A single tryptophan stands out on the surface of the PTS lactose/cellobiose transporter subunit IIA from Clostridium innocuum. It sits near the end of a helix, at one side of a long site that mixes greasy patches, charged side chains and loops. Our starting design, an 88-residue minibinder, lays two helices along this site. Every structure and binding change described here is a computer model's prediction, not an experimental observation.

The target: MNEEQIFTLILNAGDARTLALKAIRAARREDFKEAAKLIKESGQKLSIAHKTQMNLIQNEINGVDSHISLLVIHAQDHLMNAITIKELAQEIVWMKEGITDEDGNVH

The starting design: NIEEQIEEIKEWIEINKEDEKNLEDYLKDTEKLLKQVEKKIEKNPSERREILTEILEAMIEAIKERIKFVKQQIKFLEKQLKKLEEQS

That tryptophan is the target's Trp94, and both binder helices touch it. Each round edits the best design so far, called the parent, and is judged against it.

Round one is Ile15Leu/Lys83Phe. On the binder's first helix, Ile15 rests against the target's Ala36 and Lys40; on its second, Lys83 forms a salt bridge with the target's Glu102. The predicted change in binding is a decrease. Leu15 still finds packing, on the target's Ile39 and Lys40, but Phe83 has no steady partner. Losing the charge pair is a plausible cost, though the edits are not tested separately.

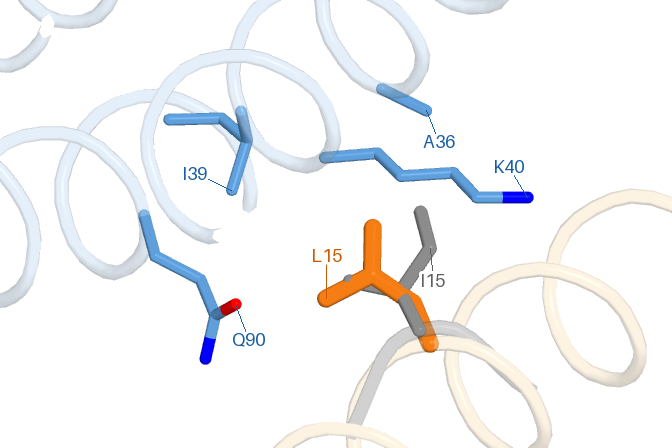
Ile15Leu near the target's Ala36, Ile39, Lys40 and Gln90, with the old side chain gray, the new one orange and target residues blue. Only one of the repeated predictions is pictured each time, with dashes for its possible hydrogen bonds; the text goes by what most predictions agree on, which may be fewer bonds.

Round two tries Ile15Thr/Asp29Gly/Phe76Tyr. Besides Ile15, this involves Asp29, which lies on the target's Met54, and Phe76, which covers the target's Trp94 and loop residues Ile99 through Asp101. The combination is predicted to disfavor binding. Tyr76 hydrogen-bonds to the loop backbone but leaves Trp94 and Ile99, Thr15 loses Ala36, and Gly29 hardly reaches Met54. The new polar contacts may not repay the lost packing.

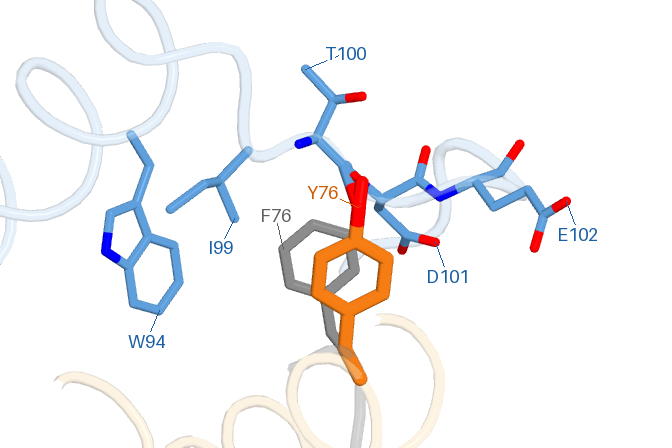
Phe76Tyr beside the target's Trp94 and loop residues Ile99 through Glu102.

Round three brings Ile51Gln/Lys83Arg, both on the second helix. Ile51 has no steady target contact, while Lys83 pairs with the target's Glu102. The modelled hold becomes tighter, and this design is the new parent. Gln51 also has no steady partner, but Arg83 keeps the salt bridge and packs against Glu102 too. Arginine's broad, flat tip may suit this acidic loop.

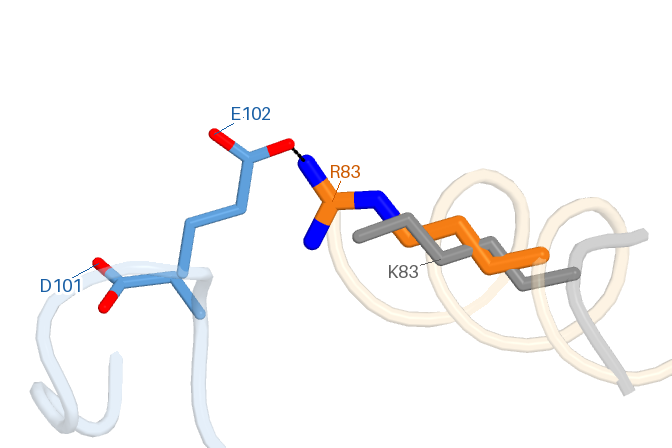
Lys83Arg with the target's Asp101 and Glu102.

In round four, Tyr26Arg/Lys40Leu changes the first helix. Tyr26 packs on the target's His50 and Met54 and hydrogen-bonds to its Gln53; the binder's Lys40 leans on the target's Ile61. Predicted binding shows essentially no change, so the parent stays. Arg26 packs and hydrogen-bonds with His50, while Leu40 only grazes Ile61. Apparently position 26 can manage without an aromatic ring.

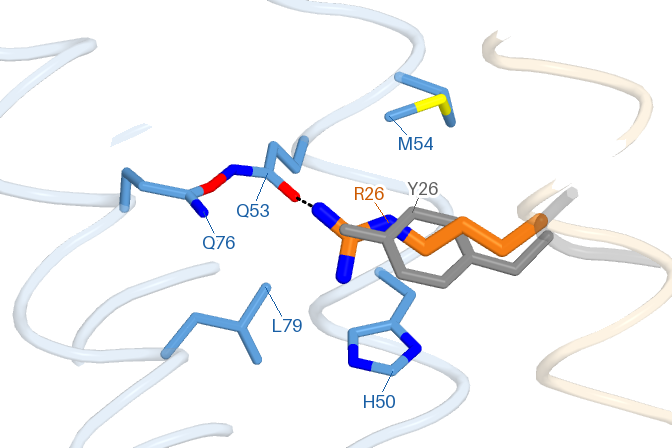
Tyr26Arg among the target's His50, Gln53, Met54, Gln76 and Leu79.

Round five is Val37Ile/Leu52Val/Arg66Asp. Val37 and Leu52 both touch the target's Ile61, and Arg66 hydrogen-bonds to the target's His50 while packing on its Ile83. The set disfavors binding in the model. Ile37 keeps its contact, but the shorter Val52 nearly loses touch, and Asp66 puts a negative charge near the target's Glu87. Repulsion and thinner packing could both contribute.

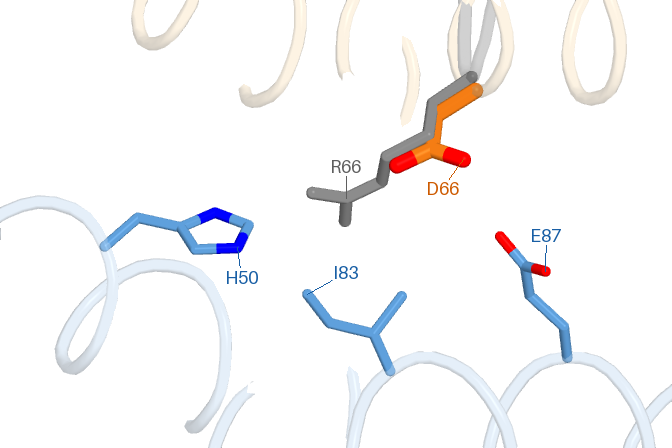
Arg66Asp near the target's His50, Ile83 and Glu87.

Round six tests Glu8Asn/Arg66Lys. Glu8 sits close to a like charge, the target's Glu97, and Arg66 still touches the target's His50 and Ile83. The predicted grip tightens, and both edits go forward. Asn8 hydrogen-bonds to the target's Lys33. Lys66 packs on the target's Met80 and Ile83, hydrogen-bonds to Thr84 and forms a salt bridge with Glu87. Removing a repulsion and adding an attraction both make sense beside these glutamates, and either could be responsible.

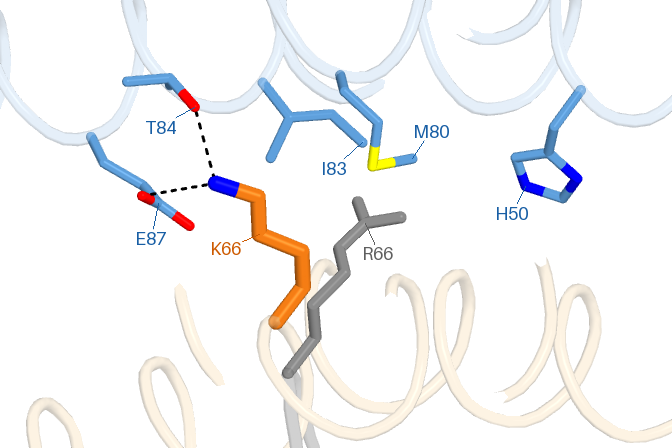
Arg66Lys with the target's His50, Met80, Ile83, Thr84 and Glu87.

Round seven applies Arg48His/Ile55Leu/Met59Ile/Gln80His along the second helix. Arg48 pairs with the target's Glu60 and touches its Ser66. Ile55 packs on the target's Ile73, Met59 on its Ile57 and Gln76, and Gln80 just brushes its Ile99 and Thr100. Computed binding increases, making this the parent. His48 hydrogen-bonds to Glu60 and lies along the target's loop from Asp65 to Ile68, where the binder's Gln51 and Leu52 now pack too. His80 rests on Ile99 and hydrogen-bonds to the Thr100 backbone. Leu55 and Ile59 touch less than their predecessors, so closer engagement with the loops is the likelier explanation.

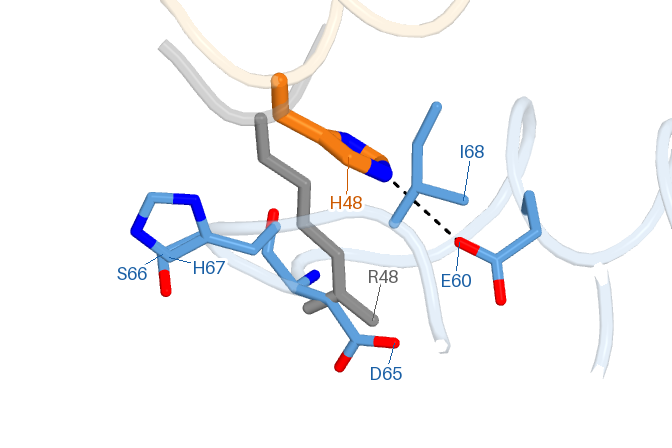
Arg48His beside the target's Glu60 and loop residues Asp65 through Ile68.

Round eight is Tyr26Glu/Thr30Pro/Lys66Arg. Tyr26 now packs on the target's His50, Met54 and Leu79, Thr30 skims Met54, and Lys66 has its salt bridge to the target's Glu87. Together the edits are predicted to favor binding, and all are kept. Glu26 hydrogen-bonds with the target's Ser47 and His50, Pro30 packs on Met54, and the binder's Asp29 gains a hydrogen bond to His50. The restored Arg66 keeps only its packing on the target's Ile83. Proline usually strains a helix, but a closer fit around His50 and Met54 may outweigh both that and the lost salt bridge.

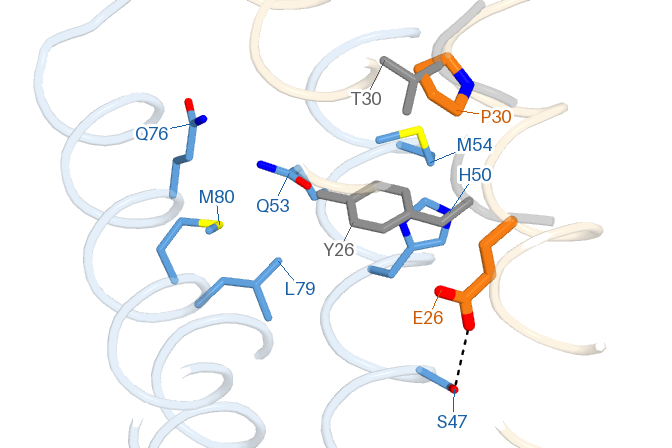
Tyr26Glu and Thr30Pro near the target's Ser47, His50, Gln53 and Met54.

Round nine tries Ile59Val/His80Asn. Ile59 packs on the target's Gln53 and Met54, while His80 meets its Ile99 and Thr100. The modelled hold stays about as it was, as does the parent. Val59 makes only glancing contact, but Asn80 reproduces the histidine's packing and backbone hydrogen bond. An amide seems able to do the same job here.

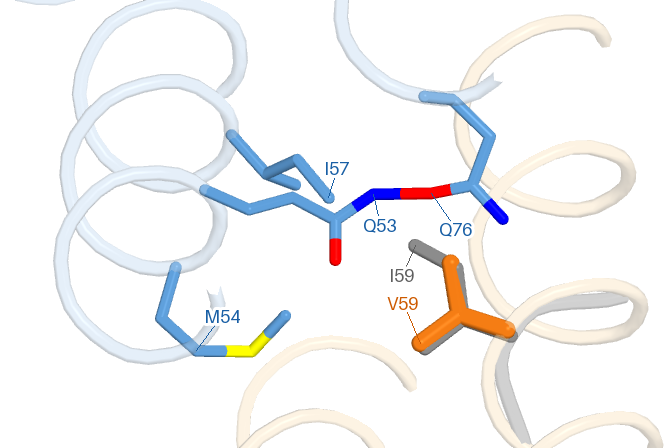
Ile59Val with the target's Gln53, Met54, Ile57 and Gln76.

Round ten makes Lys40His/Phe76Gln. The binder's Lys40 lies against the target's Ile61, and Phe76 against its Trp94 and the adjoining loop. The prediction shows no real change, and neither edit is kept. His40 and Gln76 both have little contact left, while the binder's Asp29 gains a salt bridge with the target's Lys51. The contacts don't readily explain such tolerance, which cautions against blaming round two on position 76.

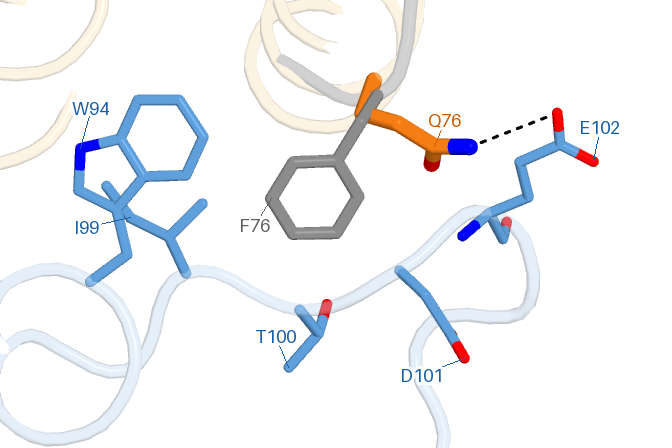
Phe76Gln beside the target's Trp94 and Ile99 through Glu102.

Round eleven is Asp29His/Leu77Ala. Asp29 hydrogen-bonds to the target's His50 and packs on its Met54; Leu77 touches the target's Trp94. The computed effect on binding is neutral, so the parent stands. His29 loses the hydrogen bond but stays on Met54, and even the small Ala77 reaches Trp94. Fresh packing elsewhere, including the binder's Pro30 on His50, may make up the difference.

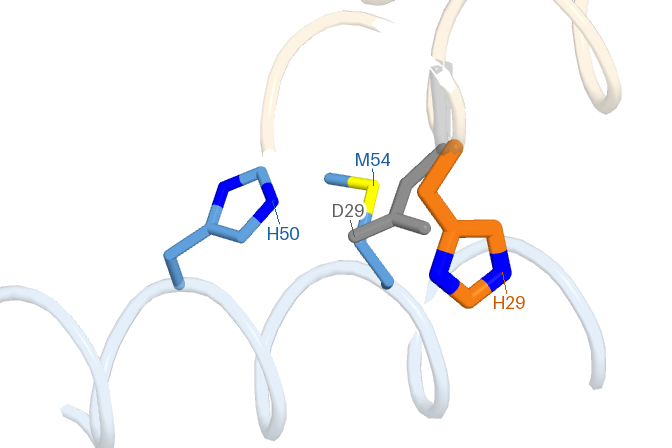
Asp29His with the target's His50 and Met54.

Round twelve introduces Asn16Ser/Pro30Tyr. Asn16 hydrogen-bonds to the target's Gln90, and Pro30 sits on its Met54. The predicted hold is much looser. Tyr30 gains contacts with the target's His50 and Ile57, but the binder's Glu26 loses its hydrogen bonds to the target's Ser47 and His50, and Ser16 no longer bonds to Gln90. The bulky ring may be displacing its neighbors, although the shorter serine could matter as much.

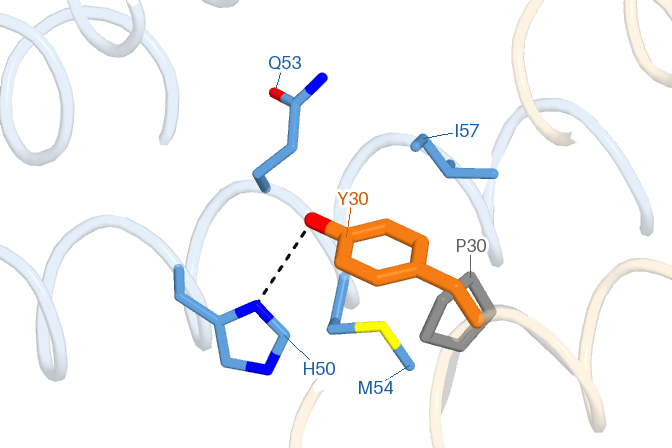
Pro30Tyr among the target's His50, Gln53, Met54 and Ile57.

Round thirteen combines Glu4Asp/Trp12Phe/Pro30Ser/Leu52Lys. Glu4 grazes the target's Lys33. Trp12 nestles among the target's Ala36, Ile39, Gln90, Val93 and Trp94 and hydrogen-bonds to Glu97. Pro30 touches the target's Met54, and Leu52 its Glu60, Ile61 and Ile68. Predicted binding falls sharply. Asp4 has no steady contact, and Phe12 keeps the packing but lacks the ring NH that can bond to Glu97. Ser30 scarcely meets Met54, and the binder's contacts around the target's His50 fray. Lys52 gains a salt bridge to Glu60 but leaves Ile68. Several losses probably add up.

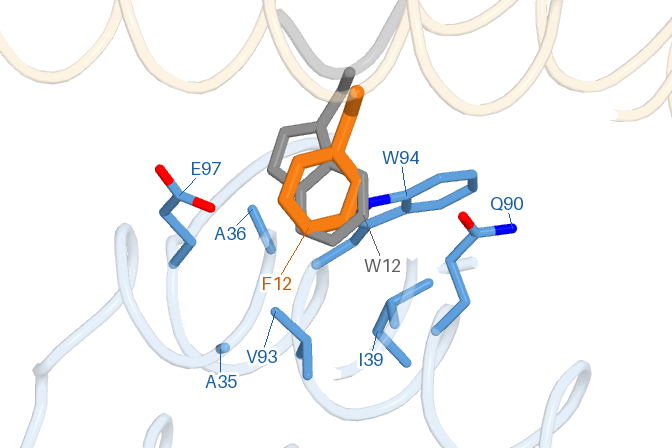
Trp12Phe among the target's Ala36, Ile39, Gln90, Val93, Trp94 and Glu97.

Round fourteen is Asn8Asp/Ile63Thr/Arg66Gly. Asn8 now hydrogen-bonds to the target's Glu97, Ile63 brushes its His50, and Arg66 packs on its Ile83. The model says these edits disfavor binding. Asp8 pairs with the target's Lys33 but returns a negative charge to Glu97's neighborhood, while Thr63 and Gly66 lose contact. Repulsion, lost packing and glycine's poor helix-forming tendency are all candidate causes.

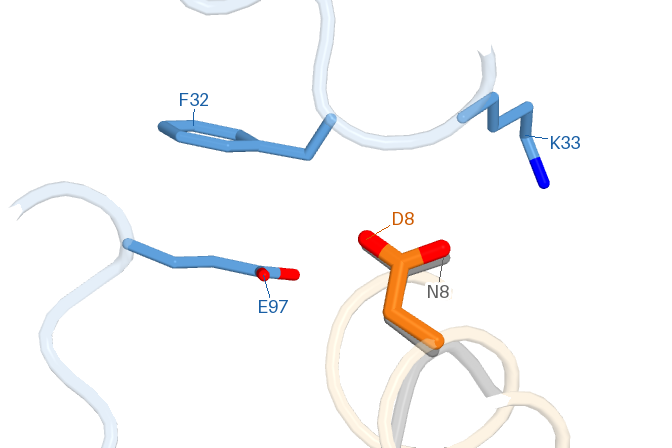
Asn8Asp near the target's Phe32, Lys33 and Glu97.

Round fifteen tests Glu47Thr/Leu77Lys. Glu47 lightly touches the target's His67, and Leu77 packs on its Trp94. The computed grip loosens. Thr47 remains marginal and Lys77 still touches Trp94, but the binder's Asn16 loses its bond to the target's Gln90. Since alanine was tolerated at 77, a charge beside the ring may be the trouble, though the contacts don't settle it.

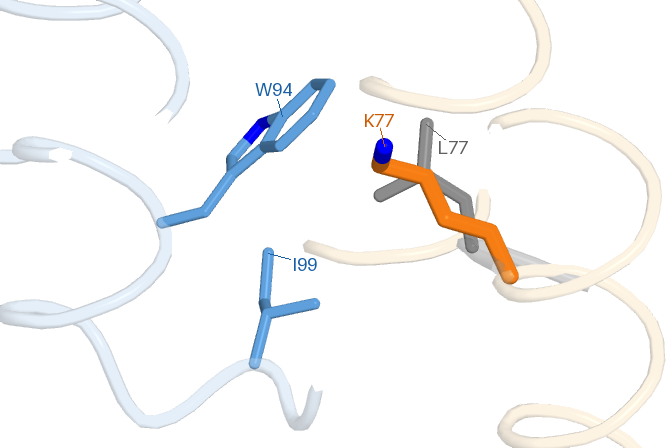
Leu77Lys with the target's Trp94 and Ile99.

Round sixteen makes Glu7Asp/Gln36Glu. Glu7 forms a salt bridge with the target's Lys33, and Gln36 hydrogen-bonds to its Gln58. Predicted binding is about unchanged, and the parent is retained. Glu36 preserves the hydrogen bond, while the shorter Asp7 loses the salt bridge, which suggests that this pairing contributes little.

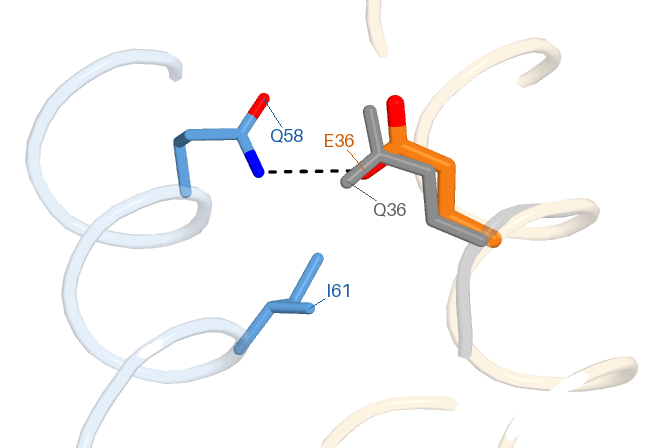
Gln36Glu beside the target's Gln58 and Ile61.

Round seventeen is Ile15Ala/Lys40Ser/Leu52Met/Arg66Tyr. Ile15 packs on the target's Ala36 and Lys40, the binder's own Lys40 and Leu52 meet the target's Ile61, and Arg66 lies on its Ile83. The set is predicted to disfavor binding strongly. The model cannot place this binder with confidence, so there are no reliable new contacts to read and no way to single out an edit.

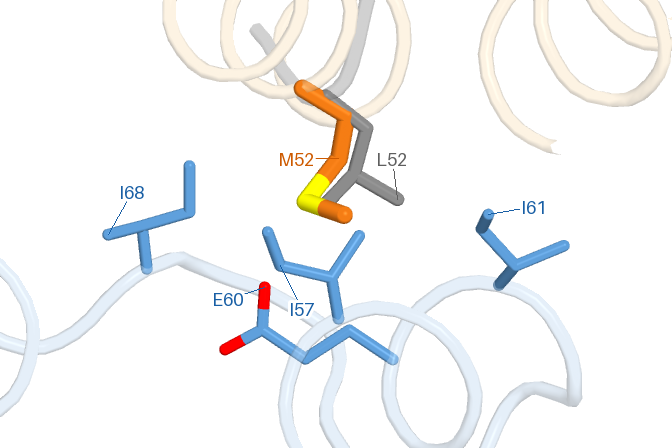
Leu52Met with the target's Ile57, Glu60, Ile61 and Ile68.

The best design overall is the one from round eight. Its modelled interface is confident, and its predicted binding is far better than the start's. It carries Glu8Asn/Tyr26Glu/Thr30Pro/Arg48His/Ile51Gln/Ile55Leu/Met59Ile/Gln80His/Lys83Arg.

Its sequence: NIEEQIENIKEWIEINKEDEKNLEDELKDPEKLLKQVEKKIEKNPSEHREQLTELLEAIIEAIKERIKFVKQQIKFLEKHLKRLEEQS

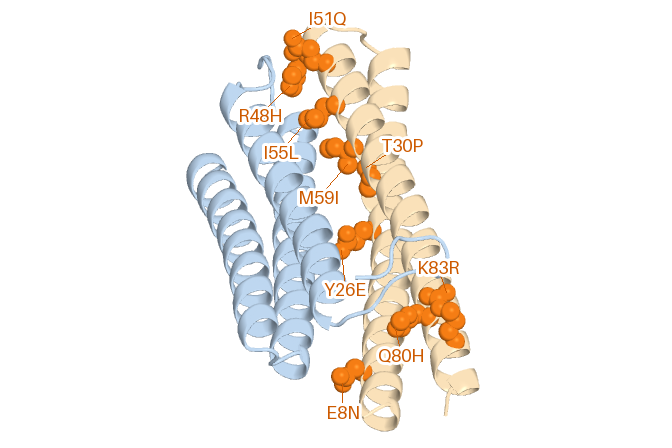
The final complex, with the target pale blue, the binder pale orange and side chains that differ from the start as orange spheres.

So what does this target want? Edits always came in groups, so the preferences are inferences. Around the target's Trp94, the predictions favor a binder with tryptophan at 12, isoleucine at 15, asparagine at 16 to bond with the target's Gln90, and a neutral amide at 8 facing its Glu97. For the loop beyond, they favor histidine or asparagine at binder position 80 and arginine at 83.

In the middle, they favor binder Glu26 with a compact Pro30, fitted around the target's Ser47, His50 and Met54, and a long, positive side chain at binder position 66, over the target's Ile83. At the far end, the binder's Leu33, never varied, and Leu52 cover a greasy patch around the target's Ile61, while His48 follows the neighboring loop. Binder positions 7, 29, 36, 40, 59 and 76 each tolerate at least one substitution.

The predictions argue against acids at binder positions 8 and 66, a charge at 77, and a bulky ring at 30. They also warn against judging an edit only by the contacts it gains, since it may cost its neighbors theirs.